Biochemist: The target is a DUF4375 domain-containing protein from Planctomycetaceae, possibly just one domain of it: MSERLEEKTNPLMEAVTSDARWELEDELLVQVLGFTLYGYAFGVGRVIFLMDVEDINASVAGQLAALGVGPKYAQGLVEAAFECFMNEEDQSVHSQLVNIGHSHIASEDLSECVESIFKNTETLREHME

The starting minibinder has 63 residues: MEETFSEQYKEYREDLREIIEIMKKFARKLAKTSDPEEKKSYKKQYRELVKKDPKLKKLIDRF

Predicted complex (target, then binder):
Amino acid sequence: MSERLEEKTNPLMEAVTSDARWELEDELLVQVLGFTLYGYAFGVGRVIFLMDVEDINASVAGQLAALGVGPKYAQGLVEAAFECFMNEEDQSVHSQLVNIGHSHIASEDLSECVESIFKNTETLREHME
Amino acid sequence: MEETFSEQYKEYREDLREIIEIMKKFARKLAKTSDPEEKKSYKKQYRELVKKDPKLKKLIDRF
């Protein structure tokens, strides 16, 4: 089950982590990637592959941990992203990132999702004073 | 931050927004259901919806 999901998320992760703008020490970028990835993976896993939530969450947490972030950090991010998605009234930055990621299941070319991750990170950085 | 990422979502794939919202509602419904038999019923209903909606079927067939 998770291998089908990872066949779809791996190209996104590879494109992001191979981009010259990628830096693991940039926590803001890691968070934007994590919430965007979660939205995409939840959409693909839940409604296309009909996976259980637990399997989707474990896969995303594992993918984030494989980047080199701590396992507890990855798990906490996934839990926060799930709560954001499930609360329809949540309009926080994190919830918006999850929604953007989810919308990219409709993209024929994931390069738009990759670009949104880096551009949204810079937008957030500019508004953090 | 008044103009957050919501403008990006609204402009992105406006022609597919309805389908994305349907997929979000279904994803949430499945996530709230713990009963295995109820999950099976919702999955079956979703598969029937896919058969009847050409845009949704085309999207899913890409995967």

What is the site like?

Structural biologist: It is mostly helical, mixing hydrophobic, polar and charged side chains. The starting binder, our current lead, has no reliably modelled position on it. All structures and binding effects here are inferred by computation, not observed.

Biochemist: Is the Y12R variant predicted to out-bind the current lead?

Structural biologist: No, it ties. The new Arg12, in the binder's first helix, forms a salt bridge with target Glu112, but this charge pairing brings no overall gain.

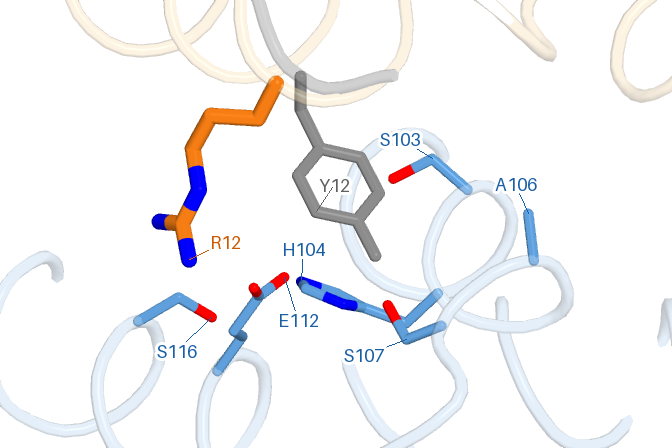
Y12R near target Ser107 and Glu112, with the old side chain gray, the new one orange and target residues blue. Throughout, dashed lines are the polar contacts of just the one model drawn; the text goes by what most predictions agree on, which may be fewer bonds.

Biochemist: Does Y9R+L16R+R62I impair predicted binding?

Structural biologist: Yes, it does. The first helix gains arginines and the third loses one. Placement is uncertain before and after, so contacts cannot explain the decline.

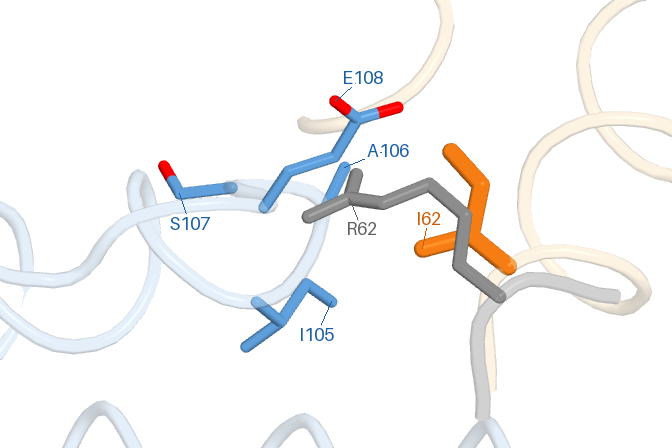
R62I near target Ile105, Ala106, Ser107 and Glu108.

Biochemist: Is L16F+R28I+L59Y expected to improve on the current lead?

Structural biologist: No, it is a step backward. Aromatic rings replace leucines in the first and third helices, and binder Arg28 loses its charge. Without a dependable pose, no single substitution can be blamed.

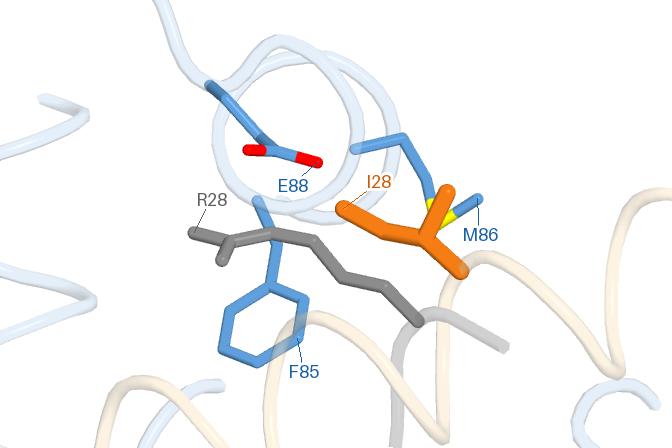
R28I near target Phe85, Met86 and Glu88.

Biochemist: Which way does predicted binding move with A31G+K43F+R62M?

Structural biologist: Downward. The first helix gains a flexible glycine, while the second and third trade positive charges for hydrophobic groups. The binder remains unsettled, leaving the cause open.

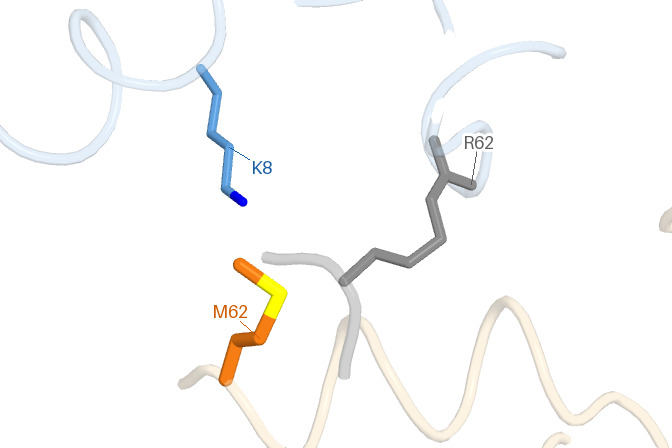
R62M near target Lys8, with the old binder laid onto the new pose.

Biochemist: Can A27F beat the current lead in the predictions?

Structural biologist: No, it falls short. A methyl group in the first helix becomes a bulky aromatic side chain. Crowding is plausible, though neither model gives trustworthy contacts.

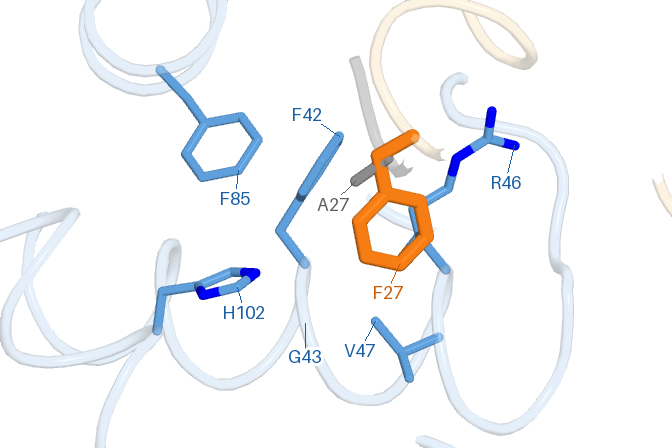
A27F near target Phe42, Arg46 and Phe85.

Biochemist: Is A31V expected to harm binding?

Structural biologist: No, predicted binding is left intact. Val31, in the binder's first helix, rests against target Phe82 and Met86. These hydrophobic partners suit valine, yet the variant gains no advantage.

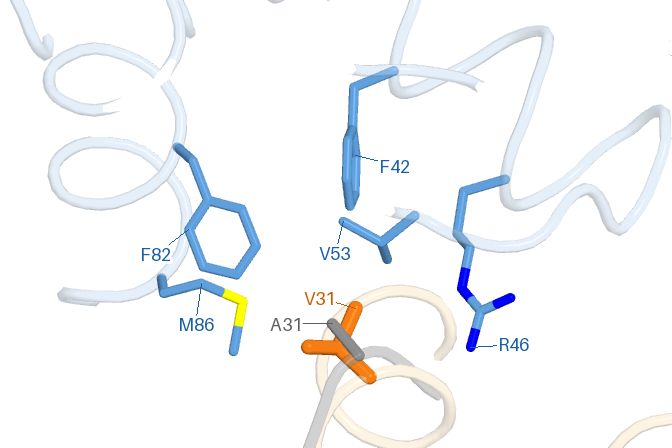
A31V near target Arg46, Phe82 and Met86.

Biochemist: Would M1H+Y9L+M23F be a predicted improvement?

Structural biologist: No, it is roughly equal. At the binder's tip, His1 grazes target Gln91. In its first helix, Leu9 meets target Gln96, Asn99 and Ile100, and Phe23 meets target Val47 and Ile105. These contacts do not add up to a better design.

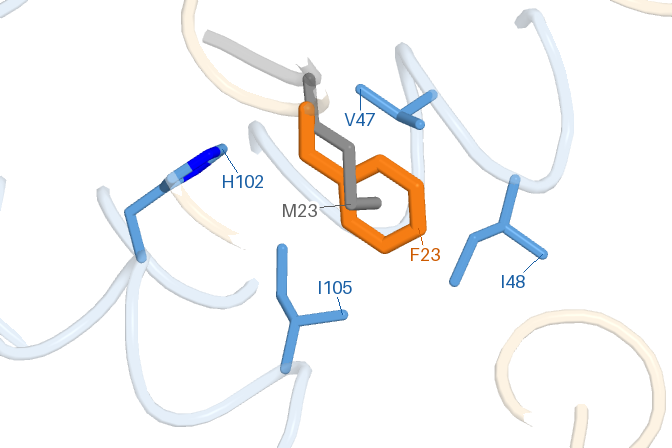
M23F near target Val47 and Ile105.

Biochemist: In which direction does Y12W+K43R+R47L shift computed binding?

Structural biologist: Neither. The first helix gets a larger ring, and the second swaps one positive group for another and gains a leucine. The pose stays too uncertain to interpret.

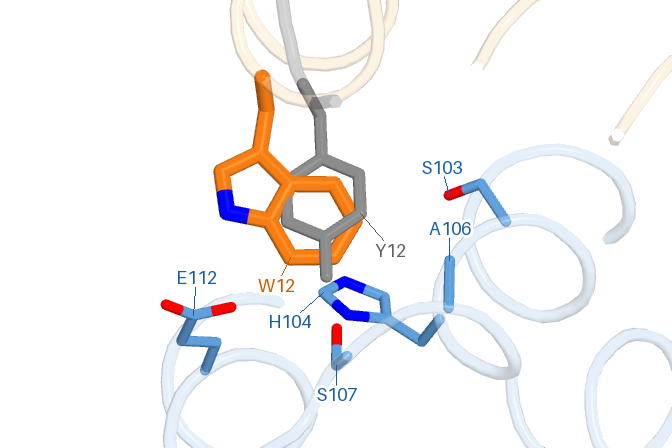
Y12W near target His104, Ser107 and Glu112.

Biochemist: Is T4L predicted to out-bind the current lead?

Structural biologist: No, they finish level. Leu4, early in the binder's first helix, lies against target Thr123, Leu124 and His127, with a backbone hydrogen bond to Gln96. That bond needs no particular side chain, and the packing earns no promotion.

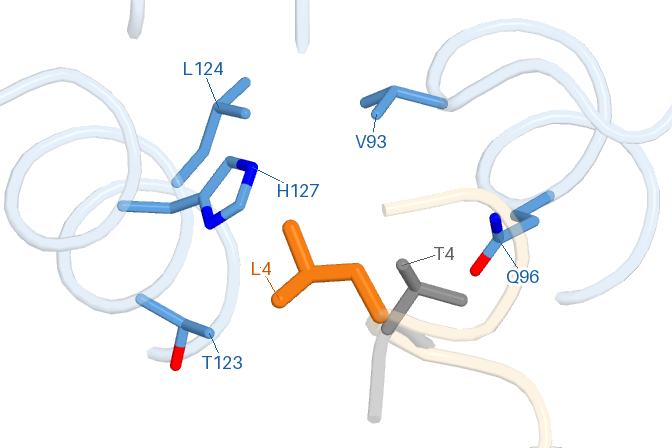
T4L near target Gln96, Thr123, Leu124 and His127.

Biochemist: Does A31G alone weaken predicted binding?

Structural biologist: No, it holds steady, although the pose is still unresolved. Losing this methyl group seems tolerable, so glycine alone does not account for the decline with A31G+K43F+R62M.

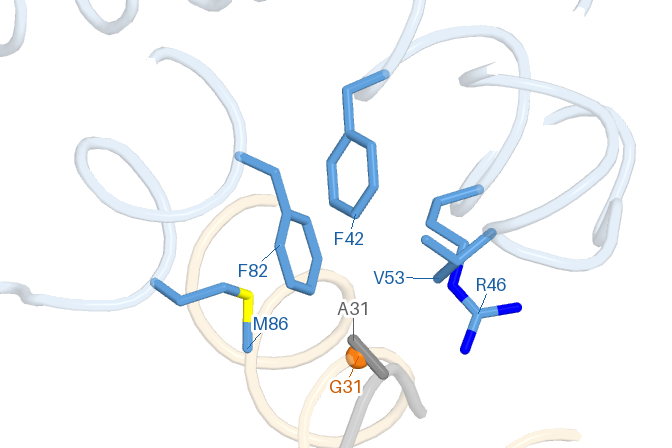
A31G near target Arg46, Phe82 and Met86.

Biochemist: Is L16N expected to improve on the current lead?

Structural biologist: Yes, it is an improvement and becomes the current lead. The binder now has a defined pose, with Asn16 in its first helix touching target Ala106. A compact polar side chain may fit better here than leucine. Larger arginine and phenylalanine appear in poorer variants, though alongside other substitutions.

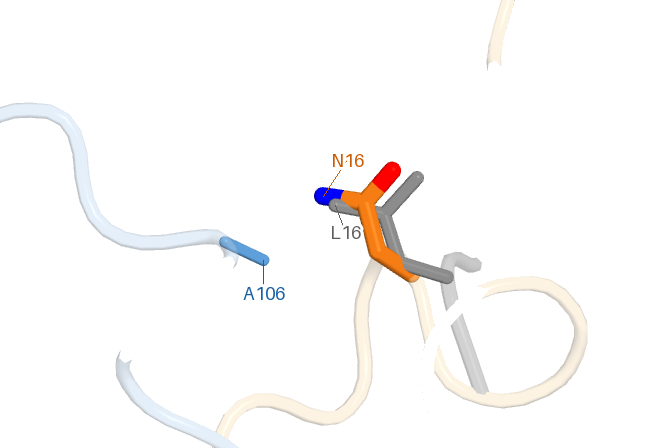
L16N near target Ala106.

Biochemist: Which way does I20M move predicted binding?

Structural biologist: There is no real change. In the binder's first helix, Ile20 contacts target Ser103 and Ala106, with a backbone hydrogen bond to His102. Flexible Met20 touches these same residues but loses that bond. Gains near the binder's N-terminus may offset losses at its Glu11 and Tyr12.

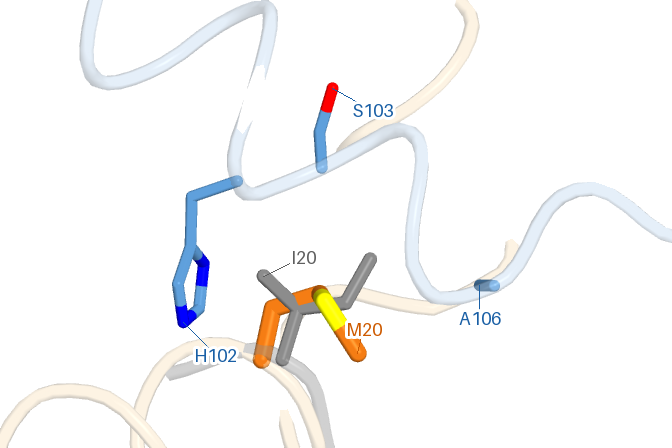
I20M near target His102, Ser103 and Ala106.

Biochemist: Can A27W surpass the current lead in the predictions?

Structural biologist: No, it does worse. Binder Ala27 nestles against target Phe42, Arg46 and Phe85, and with tryptophan the pose becomes unreliable. Since phenylalanine also fares worse here, I infer there is too little room for a ring.

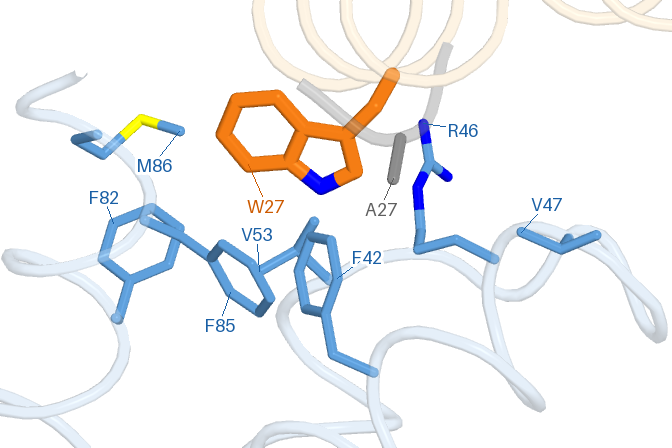
A27W near target Phe42, Arg46 and Phe85.

Biochemist: Does F26S impair predicted binding?

Structural biologist: No, it is preserved. Phe26, in the binder's first helix, leans on target Val47, whereas Ser26 hydrogen-bonds to target Arg46. The pose shifts, adding contacts with target Gln96 and Ile100 while dropping others with Asn99, His104 and Ser116. The exchange seems to balance out.

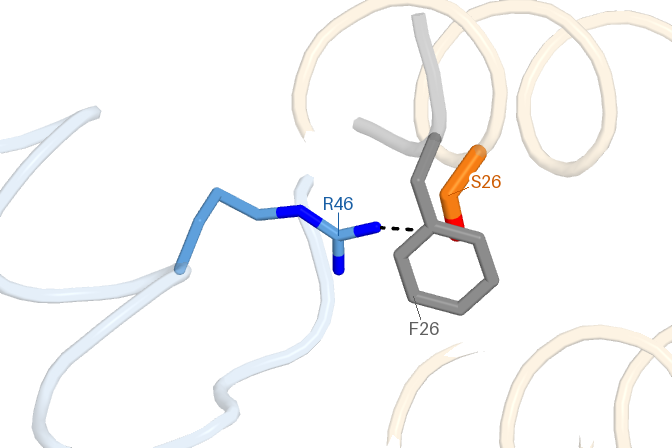
F26S near target Arg46, with the old binder laid onto the new pose.

Biochemist: Would I20M+Y46F+I60V be a predicted improvement?

Structural biologist: Yes, and it becomes the current lead. Binder Met20 now keeps the backbone bond to target His102 and extends its packing to His102 and Ile105. In the binder's second helix, Phe46 retains tyrosine's contact with target Val47 without the hydroxyl. In the third, the shorter Val60 only brushes target Ile48, which isoleucine meets more fully.

Binder Tyr12 also gains hydrogen bonds to target Ser107 and Glu112, while Glu11 loses contacts. I20M alone ties and the other substitutions are not isolated, so credit goes to the combination.

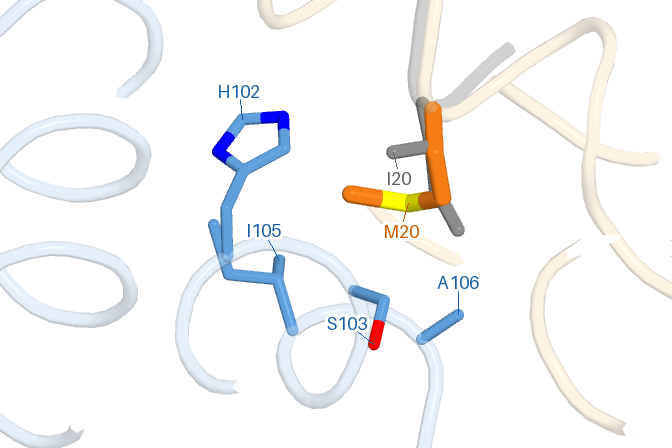
I20M near target His102, Ser103, Ile105 and Ala106.

Biochemist: In which direction does S6G take computed binding?

Structural biologist: Neither way. Position 6, in the binder's first helix, has no consistent target contact as serine or glycine, which may explain the tolerance. Binder Tyr12 loses its hydrogen bond to target Glu112 without evident cost.

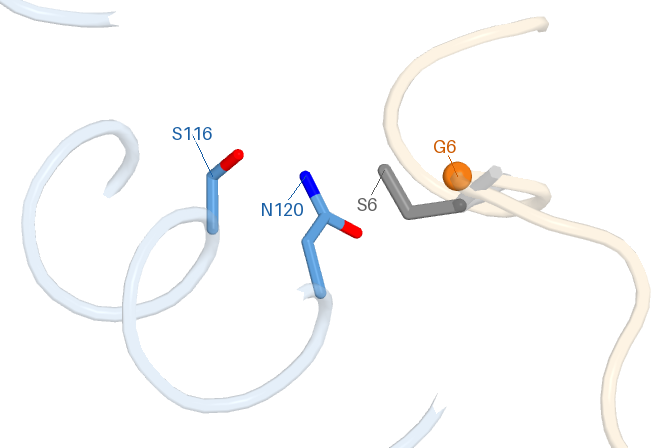
S6G near target Ser116 and Asn120.

Biochemist: Is A31S predicted to out-bind the current lead?

Structural biologist: Yes, by a wide margin, making it the current lead. Binder Ala31 touches target Met86. Ser31 keeps that contact and adds a hydrogen bond to target Arg46. The gain comes despite binder Tyr12 losing its packing with target Glu112, and binder Lys58 its salt bridge with target Glu108.

The hydroxyl probably matters, because it can accept a hydrogen bond from arginine while adding little bulk. Valine and glycine lack one and only tie, although those comparisons use the starting binder.

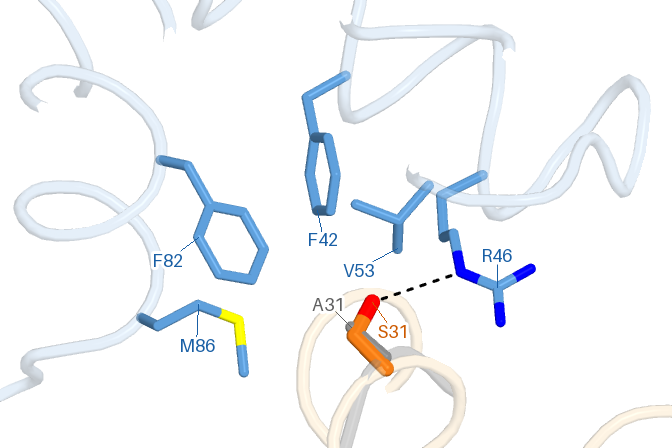
A31S near target Arg46 and Met86.

Biochemist: Does E2F hurt predicted binding?

Structural biologist: No, it stays about the same. Glu2, at the start of the binder's first helix, skims target Gln96, and Phe2 makes fuller contact. Binder Tyr9 gains contact with target Ile100, but binder Thr4 leaves target Thr123, perhaps cancelling any benefit.

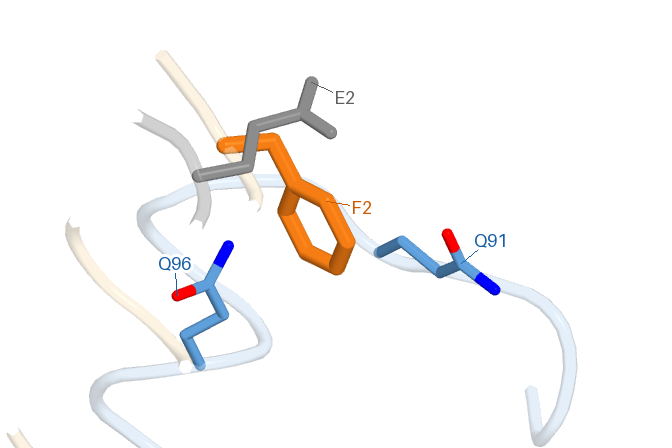
E2F near target Gln91 and Gln96, with the old binder laid onto the new pose.

Biochemist: Which design comes out best overall?

Structural biologist: The one carrying L16N+I20M+A31S+Y46F+I60V. It is predicted to bind far better than the start, with a confidently modelled interface. Its sequence is: MEETFSEQYKEYREDNREIMEIMKKFARKLSKTSDPEEKKSYKKQFRELVKKDPKLKKLVDRF

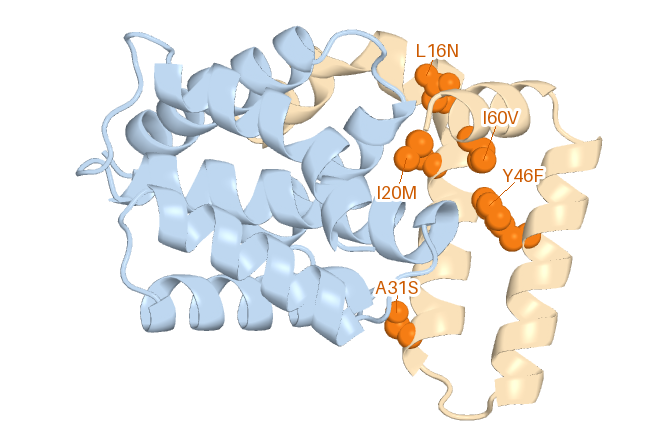
The whole final complex, target pale blue and binder pale orange, with side chains that differ from the start as orange spheres.

Biochemist: So what does this target want from a binder?

Structural biologist: The predictions favor a long first helix with small side chains at key positions. The clearest preferences are binder Ser31, pairing with target Arg46 beside Met86, binder Ala27, fitting against target Phe42, Arg46 and Phe85, and compact binder Asn16 beside target Ala106.

Hydrophobic side chains carry much of the rest, though their individual contributions are not established. Binder Phe5 meets target Leu97, Ile100 and Leu124. Binder Met20, Met23 and Leu59 gather around target Ile105, binder Phe46 touches target Val47, and binder Phe63 covers target Val44, Ile48 and Phe49.

Long, positively charged side chains supply polar links. Binder Lys24 hydrogen-bonds to target Asn99, and binder Lys32 forms a salt bridge with target Glu88. Binder Arg28 bonds to the target backbone at Phe85, and binder Arg62 does so at Ile105 and Ser107. Variants replacing either arginine fare worse, though always with other substitutions present.

The predictions argue against large aromatic rings at binder position 27, and show no reward for simply adding hydrophobic bulk at positions 2, 4 or 31. They favor keeping the close fit and placing a small hydrogen-bonding group within reach of target Arg46.